# Shaping a minibinder against a large polyvalent protein associated domain

Our target was the large polyvalent protein associated domain-containing protein.

Target sequence: MAYMNKEKKAKIVEAVKAVLPKGWKATFAIRHYSTIVCTIRSGPFDLVSKMDHKSVKEGYPDGFTYININHYHAHTYSSDKEFTATLEKIINALNTDNYDRSDIMTDYFNVGHYIDLQFGSWDKPFKNSAA

Starting minibinder: QHPFEGMSPEEAAEFRKDLRAYRELILTAGAEDKAEVMNFKNEILEKFKDFEDEVEPVLKDLFNYYEYLAYLKSQ

Co-folded model of the target and the binder:
């Protein structure tokens, strides 16, 4: 059964902060008792330029001020290998003490928690701290 | 802990049935089937809209997983 509480969140936050690059700022929330929400609020880069894969440009032809990350698919947002490696480290940290996956051969109750990862949010766009 | 405590036994059984069908669709669907997968997800979400807070995270996670699997098949 998917479940998130303050104690689990605290471990996850510690793990994420250990891999966040210098200058990246993040906030964390619990949603619906089942989900850790990690929002990267700012960092020293232009988000649209950094997320330069074709699928991103096709999905957002007019650009964007925030973006949600599919954590199963995180390697297809940027051609920058260092940025992609950082993103994967953050996702690995968000999976601290998680169960591996939703298992189609069993009930979905084997999921430890859900992950929402985003850069900025609809009401508070991502800030390029280098601008 | 029981995340769907507000569901009747009949509602819970129906949701589990729909969730199994959705999971099976995700495993067999390709990128060309995205509209079908999304429609199936949206039908489940509408059917169980009284439990949206509990159901939406499950369906969203499974849709994200479908997109990943579809990407792998297209390589």
């Amino acid at each position: 059964m998917a479940y998130m509480n303050k104690e689990k969140k605290a471990k996850i936050v510690e793990a994420v902060k250990a891999v966040l690059p210098k200058g990246w700022k993040a906030t964390f929330a619990i949603r619906h008792y089942s989900t850790i929400v990690c929002t990267i609020r700012s960092g020293p880069f232009d988000l649209v330029s950094k997320m330069d894969h074709k699928s991103v440009k096709e999905g957002y032809p007019d650009g964007f001020t925030y973006i949600n990350i599919n954590h199963y698919h995180a390697h297809t947002y940027s051609s920058d290998k260092e940025f992609t490696a950082t993103l994967e480290k953050i996702i690995n940290a968000l999976n601290t003490d998680n169960y591996d996956r939703s298992d189609i051969m069993t009930d979905y109750f084997n999921v430890g928690h859900y992950i929402d990862l985003q850069f900025g949010s609809w009401d508070k766009p991502f800030k390029n701290s280098a601008a | 802990q029981h995340p769907f405590e507000g569901m009747s036994p009949e509602e819970a059984a129906e949701f589990r049935k729909d969730l199994r069908a959705y999971r099976e669709l995700i495993l067999t669907a390709g990128a060309e089937d995205k509209a079908e997968v999304m429609n199936f997800k949206n039908e489940i979400l509408e059917k169980f809209k009284d439990f949206e807070d509990e159901v939406e995270p499950v369906l969203k996670d499974l849709f994200n997983y479908y997109e990943y699997l579809a990407y792998l098949k297209s390589q």

Every structure and outcome here was predicted by computation, and none was measured.

## Helix 3 and the target's tyrosines

We began with D53S/Y68R, and predicted affinity fell sharply. The binder's Asp53 had rested against target His32, and its Tyr68 against target Tyr72. The variant could not be placed reliably. Losing a ring against a ring may have hurt, but the two mutations were not separated.

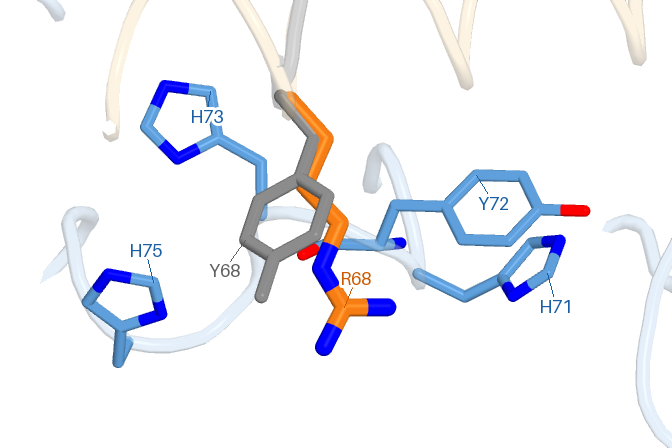
Y68R laid onto the parent's pose near target His71, Tyr72, His73 and His75, with the old side chain gray, the new one orange and target residues blue. These views use one predicted model apiece and draw its polar contacts as dashes; the text follows the consensus of the predictions, so the two can differ.

Back on the starting sequence, Q1K/R20N/L27A left computed binding about level. The binder lost Arg20's salt bridge to target Asp107 and Arg23's contact with target Ile104, while its Phe15 reached target Phe109. That bridge seemed dispensable, or at least replaceable.

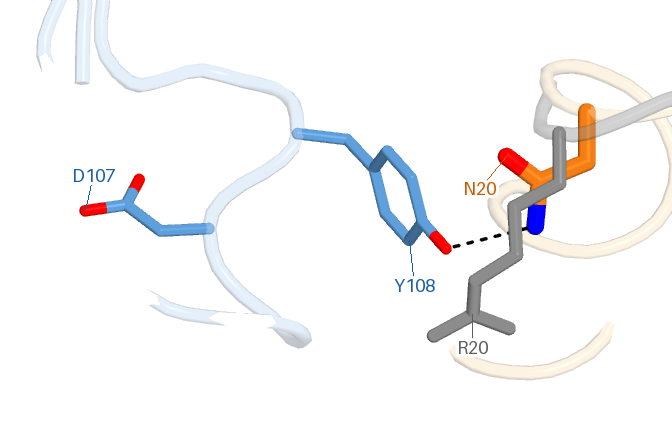
R20N beside target Asp107 and Tyr108.

L19P/V58E was expected to be a far weaker binder, and gave no dependable pose. Proline could have disrupted helix 1, although Leu19 had made no steady target contact. Glutamate, meanwhile, put a charge where the binder's nonpolar Val58 had met target Tyr114.

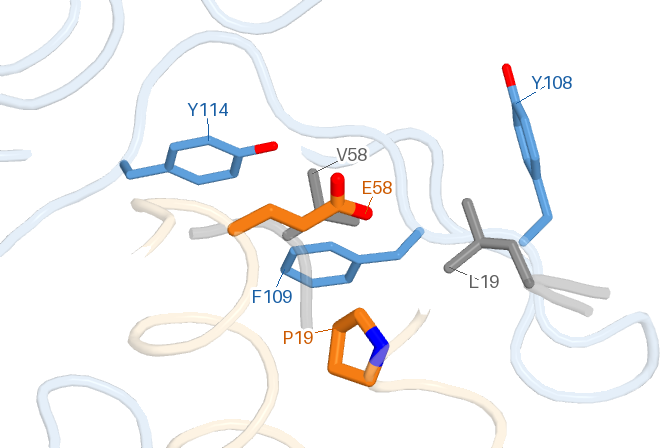
V58E and L19P with target Tyr108, Phe109 and Tyr114.

With Y65M/Y71T, computed binding went down and the placement became uncertain. Binder Tyr65 had leaned on target Tyr72, and binder Tyr71 on target His73 and Thr76. Flexible methionine and short threonine may have been poor substitutes for those broad rings.

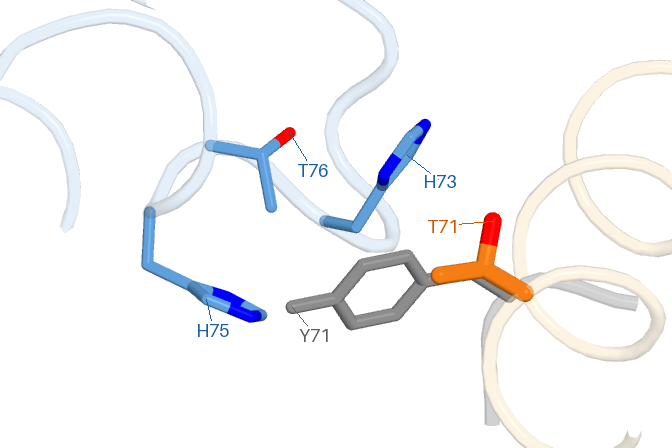
Y71T near target His73, His75 and Thr76.

Q1H/D61H was predicted to bind worse, with no trustworthy pose. The binder's Gln1 had only grazed target Tyr3, whereas its Asp61 had hydrogen-bonded to target His71 and Tyr72. That made position 61 the likelier cause, since a histidine ring might not reproduce the bonding geometry.

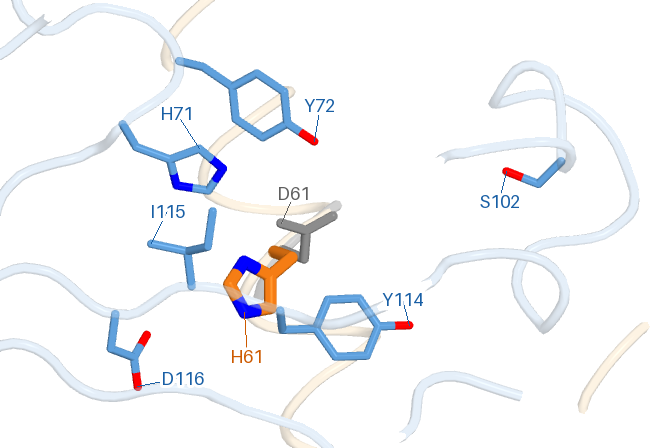
D61H among target His71, Tyr72, Tyr114 and Asp116.

Next came R23Q/D53N/D61E, and predicted affinity fell. Binder Glu61 kept those hydrogen bonds and reached target Phe109, while Asn53 stayed against target His32. On helix 1, however, position 23 let go of target Ile104, and binder Glu24 ended up near target Asp107. Repulsion between those acids may have contributed.

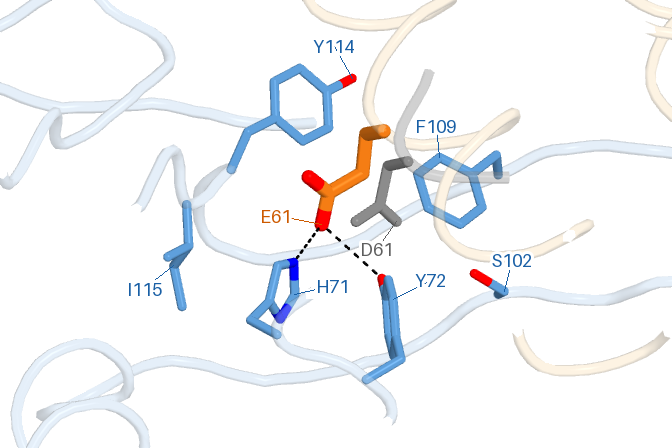
D61E with target His71, Tyr72, Phe109 and Tyr114.

Q1Y/N64V was expected to hurt badly, and the model settled on no clear arrangement. Binder Asn64 had nestled against target Asn70 and Tyr72, making a backbone hydrogen bond with the former. Valine, branched, nonpolar and less comfortable in helices, plausibly fitted that spot poorly.

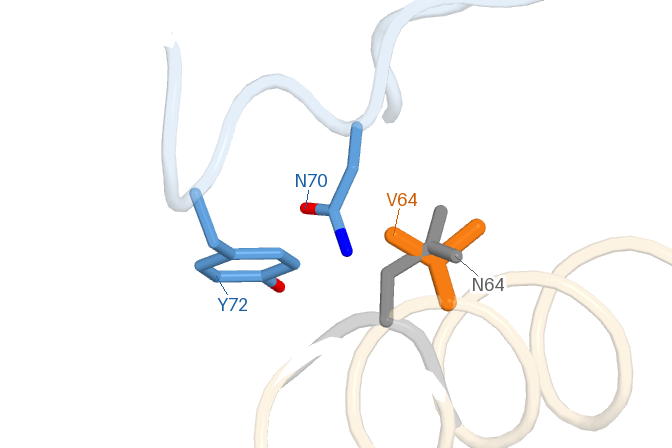
N64V beside target Asn70 and Tyr72.

## Along the face from target His32 to Thr76

The parent sequence was still the starting one, and Q1I/D53R made little difference to predicted affinity. Binder Ile1 sat more closely against target Tyr3, and Arg53 kept the contact with target His32. Even a reversal was tolerated here, suggesting that position 53 did not need its negative charge.

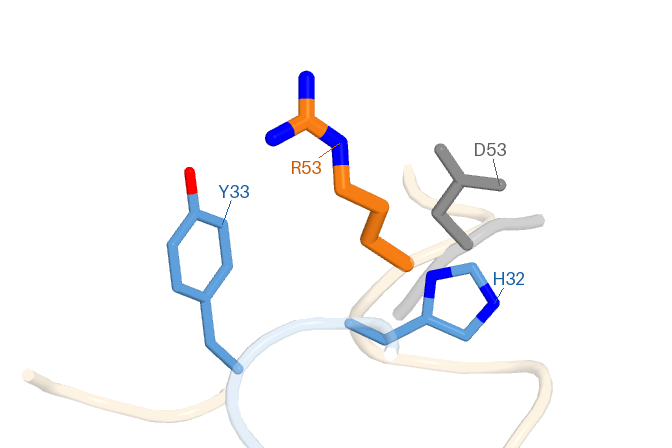
D53R next to target His32 and Tyr33.

For E24Q/Y65W, computed binding went down. Binder position 24 still skimmed target Ile104, and Trp65 still met target Tyr72, but binder Asp61 lost its hydrogen bond to target His71. Perhaps the larger ring disturbed the fit one helical turn away.

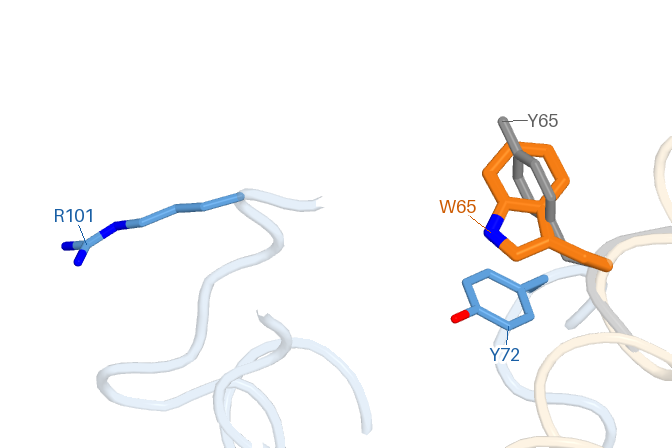
Y65W with target Tyr72 and Arg101.

D53S/V58A/Y71S was predicted to bind far worse, and its position on the target was unresolved. All three mutations shortened helix 3 side chains, which had touched target His32, Tyr114, and the His73 and Thr76 pair, respectively. Lost packing was a reasonable explanation, though no single mutation could be blamed.

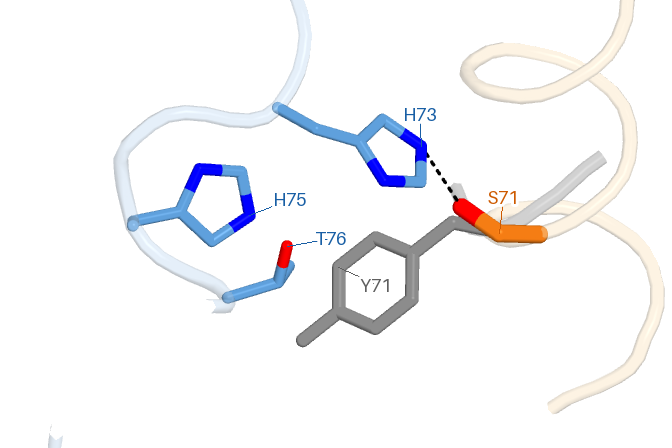
Y71S near target His73, His75 and Thr76.

P57W/Y71S sent predicted affinity steeply down, leaving no reliable complex to inspect. The binder's compact Pro57 had fitted against target His32 and Tyr114, where tryptophan may have been too bulky. This design also removed the binder's Tyr71 ring, so either change could have mattered.

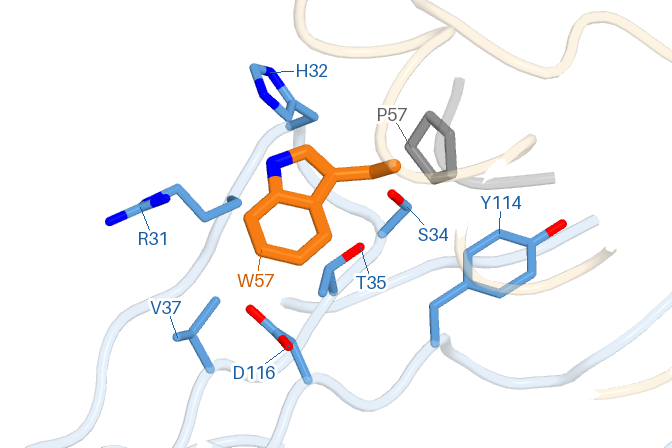
P57W among target Arg31, His32, Tyr114 and Asp116.

Then came Q1F/Y65W/Y68S, expected to be a much weaker binder. Binder Tyr65 and Tyr68 had both lain against target Tyr72. Enlarging one while stripping the ring from the other may have spoiled that aromatic cluster, although no convincing pose emerged to show it.

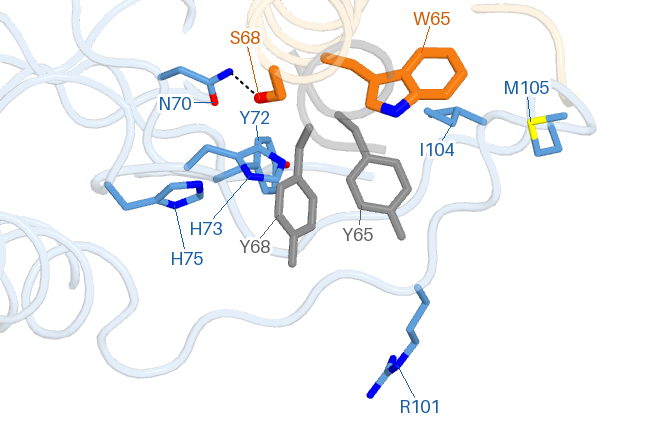
Y68S and Y65W with target Asn70, Tyr72, His73 and Ile104.

## The target's surface from Ile104 to Tyr114

E24M/L27F/D53E left predicted affinity essentially unchanged. On helix 1, Met24 and Phe27 turned glancing contacts with target Ile104 into closer packing. Binder Glu53 stayed on target His32, and binder His2 reached target Met1. The extra contact brought no evident benefit, and the mutations were not kept.

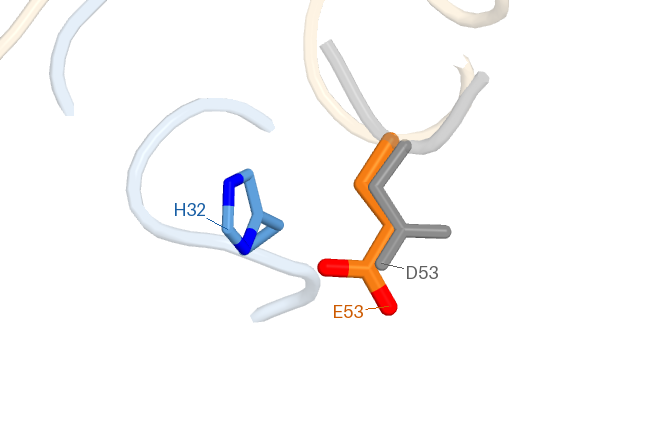
D53E beside target His32.

With E24V/D53T/V58I, computed binding held steady, so the parent sequence stayed. Binder Val24 only brushed target Ile104, and Thr53 remained against target His32. Binder Ile58 kept target Tyr114 and added Phe109, suggesting room for a somewhat larger hydrophobic side chain.

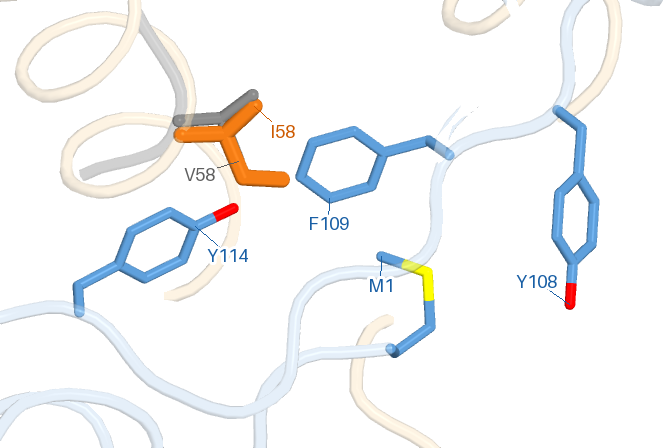
V58I with target Met1, Tyr108, Phe109 and Tyr114.

I26V/V58L was predicted to bind better, and became the parent sequence. Binder position 26 had no lasting target contact before or after, and Leu58 met target Tyr114 as valine had. The contacts therefore did not explain the gain. Leucine's greater preference for helices might have helped, but so might a change within the binder at position 26.

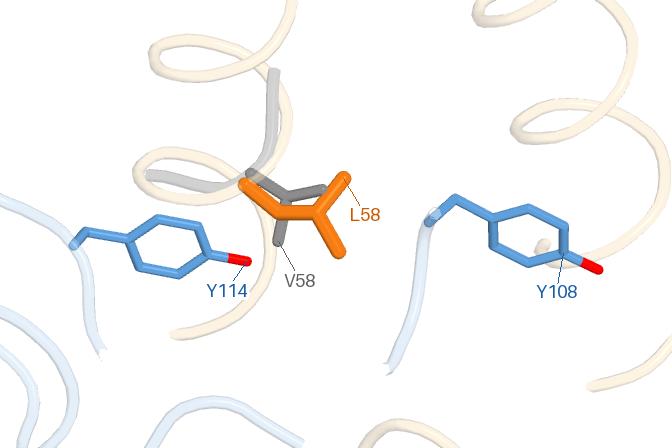
V58L near target Tyr108 and Tyr114.

On that parent, P3F/E46K/D61Q raised predicted affinity greatly, and all three mutations were carried forward. Binder Pro3 had hardly reached target Met1, whereas Phe3 lay against target Asp107 and Phe109, offering a ring to an aromatic partner. Binder Gln61 preserved the hydrogen bond to target Tyr72 and the packing with Tyr72 and Tyr114. Lys46, on helix 2, made no consistent contact.

The pose also shifted. Binder Arg16 gained a salt bridge to target Asp107, Asp53 reached target Tyr33, and Glu56 reached target His32, while Leu58 left target Tyr114. The new ring and the removal of negative charge may both have favored this arrangement, but no mutation was tested alone.

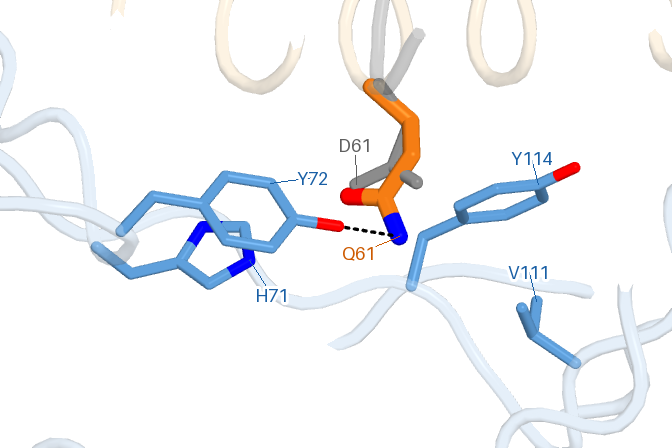
D61Q among target His71, Tyr72, Val111 and Tyr114.

From this new parent sequence, L58M/E67V was expected to hurt, and was not kept. Binder Met58 retained leucine's contact with target Phe109 and added Tyr114, but Val67 could not make Glu67's hydrogen bonds to target Asn70 and His73. The binder's Phe3 contacts and Arg16 salt bridge also disappeared. These losses apparently outweighed the gains, which included binder Gln1 meeting target Tyr108 and the backbone of Phe109.

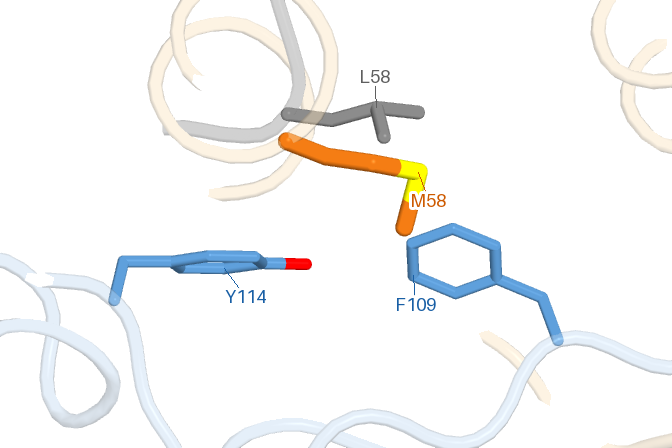
L58M beside target Phe109 and Tyr114.

## The interface as a whole

The best design carried P3F/I26V/E46K/V58L/D61Q. It was predicted to bind far better than the start, with a confidently modelled interface.

Final sequence: QHFFEGMSPEEAAEFRKDLRAYRELVLTAGAEDKAEVMNFKNEILKKFKDFEDEVEPLLKQLFNYYEYLAYLKSQ

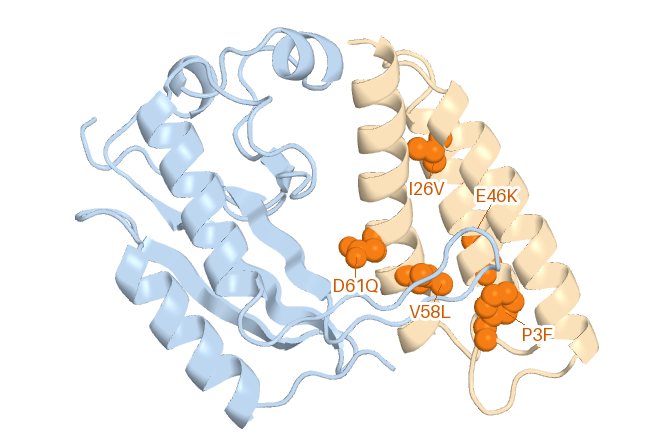
The whole final complex, with the target pale blue, the binder pale orange and side chains that differ from the start as orange spheres.

So what did this target want? The predictions favored a helix 3 that combined close packing with well-placed polar groups. Binder Tyr65 and Tyr68 lay against target Tyr72, with binder Tyr71 against target Thr76. Gln61, Asn64 and Glu67 hydrogen-bonded to the target's loop from Asn70 to His73, and Lys60 paired with target Asp116. The favored design had a compact proline at binder position 57 and a hydrophobic leucine at 58.

Beside that helix, the predictions favored covering target Phe109 with nonpolar side chains, here binder Phe3, Leu19, Leu58 and Leu62, while binder Arg16 and Arg20 met target Asp107. Binder positions 1 and 53 tolerated several substitutions, and more packing on target Ile104 offered no clear advantage.

The predictions argued against shrinking the binder's interface tyrosines, placing tryptophan at 57 or 65, putting a charge at 58 or histidine at 61, introducing proline at 19, or replacing polar residues 64 and 67 with valine. Each of those mutations came with others, so each warning remained an inference.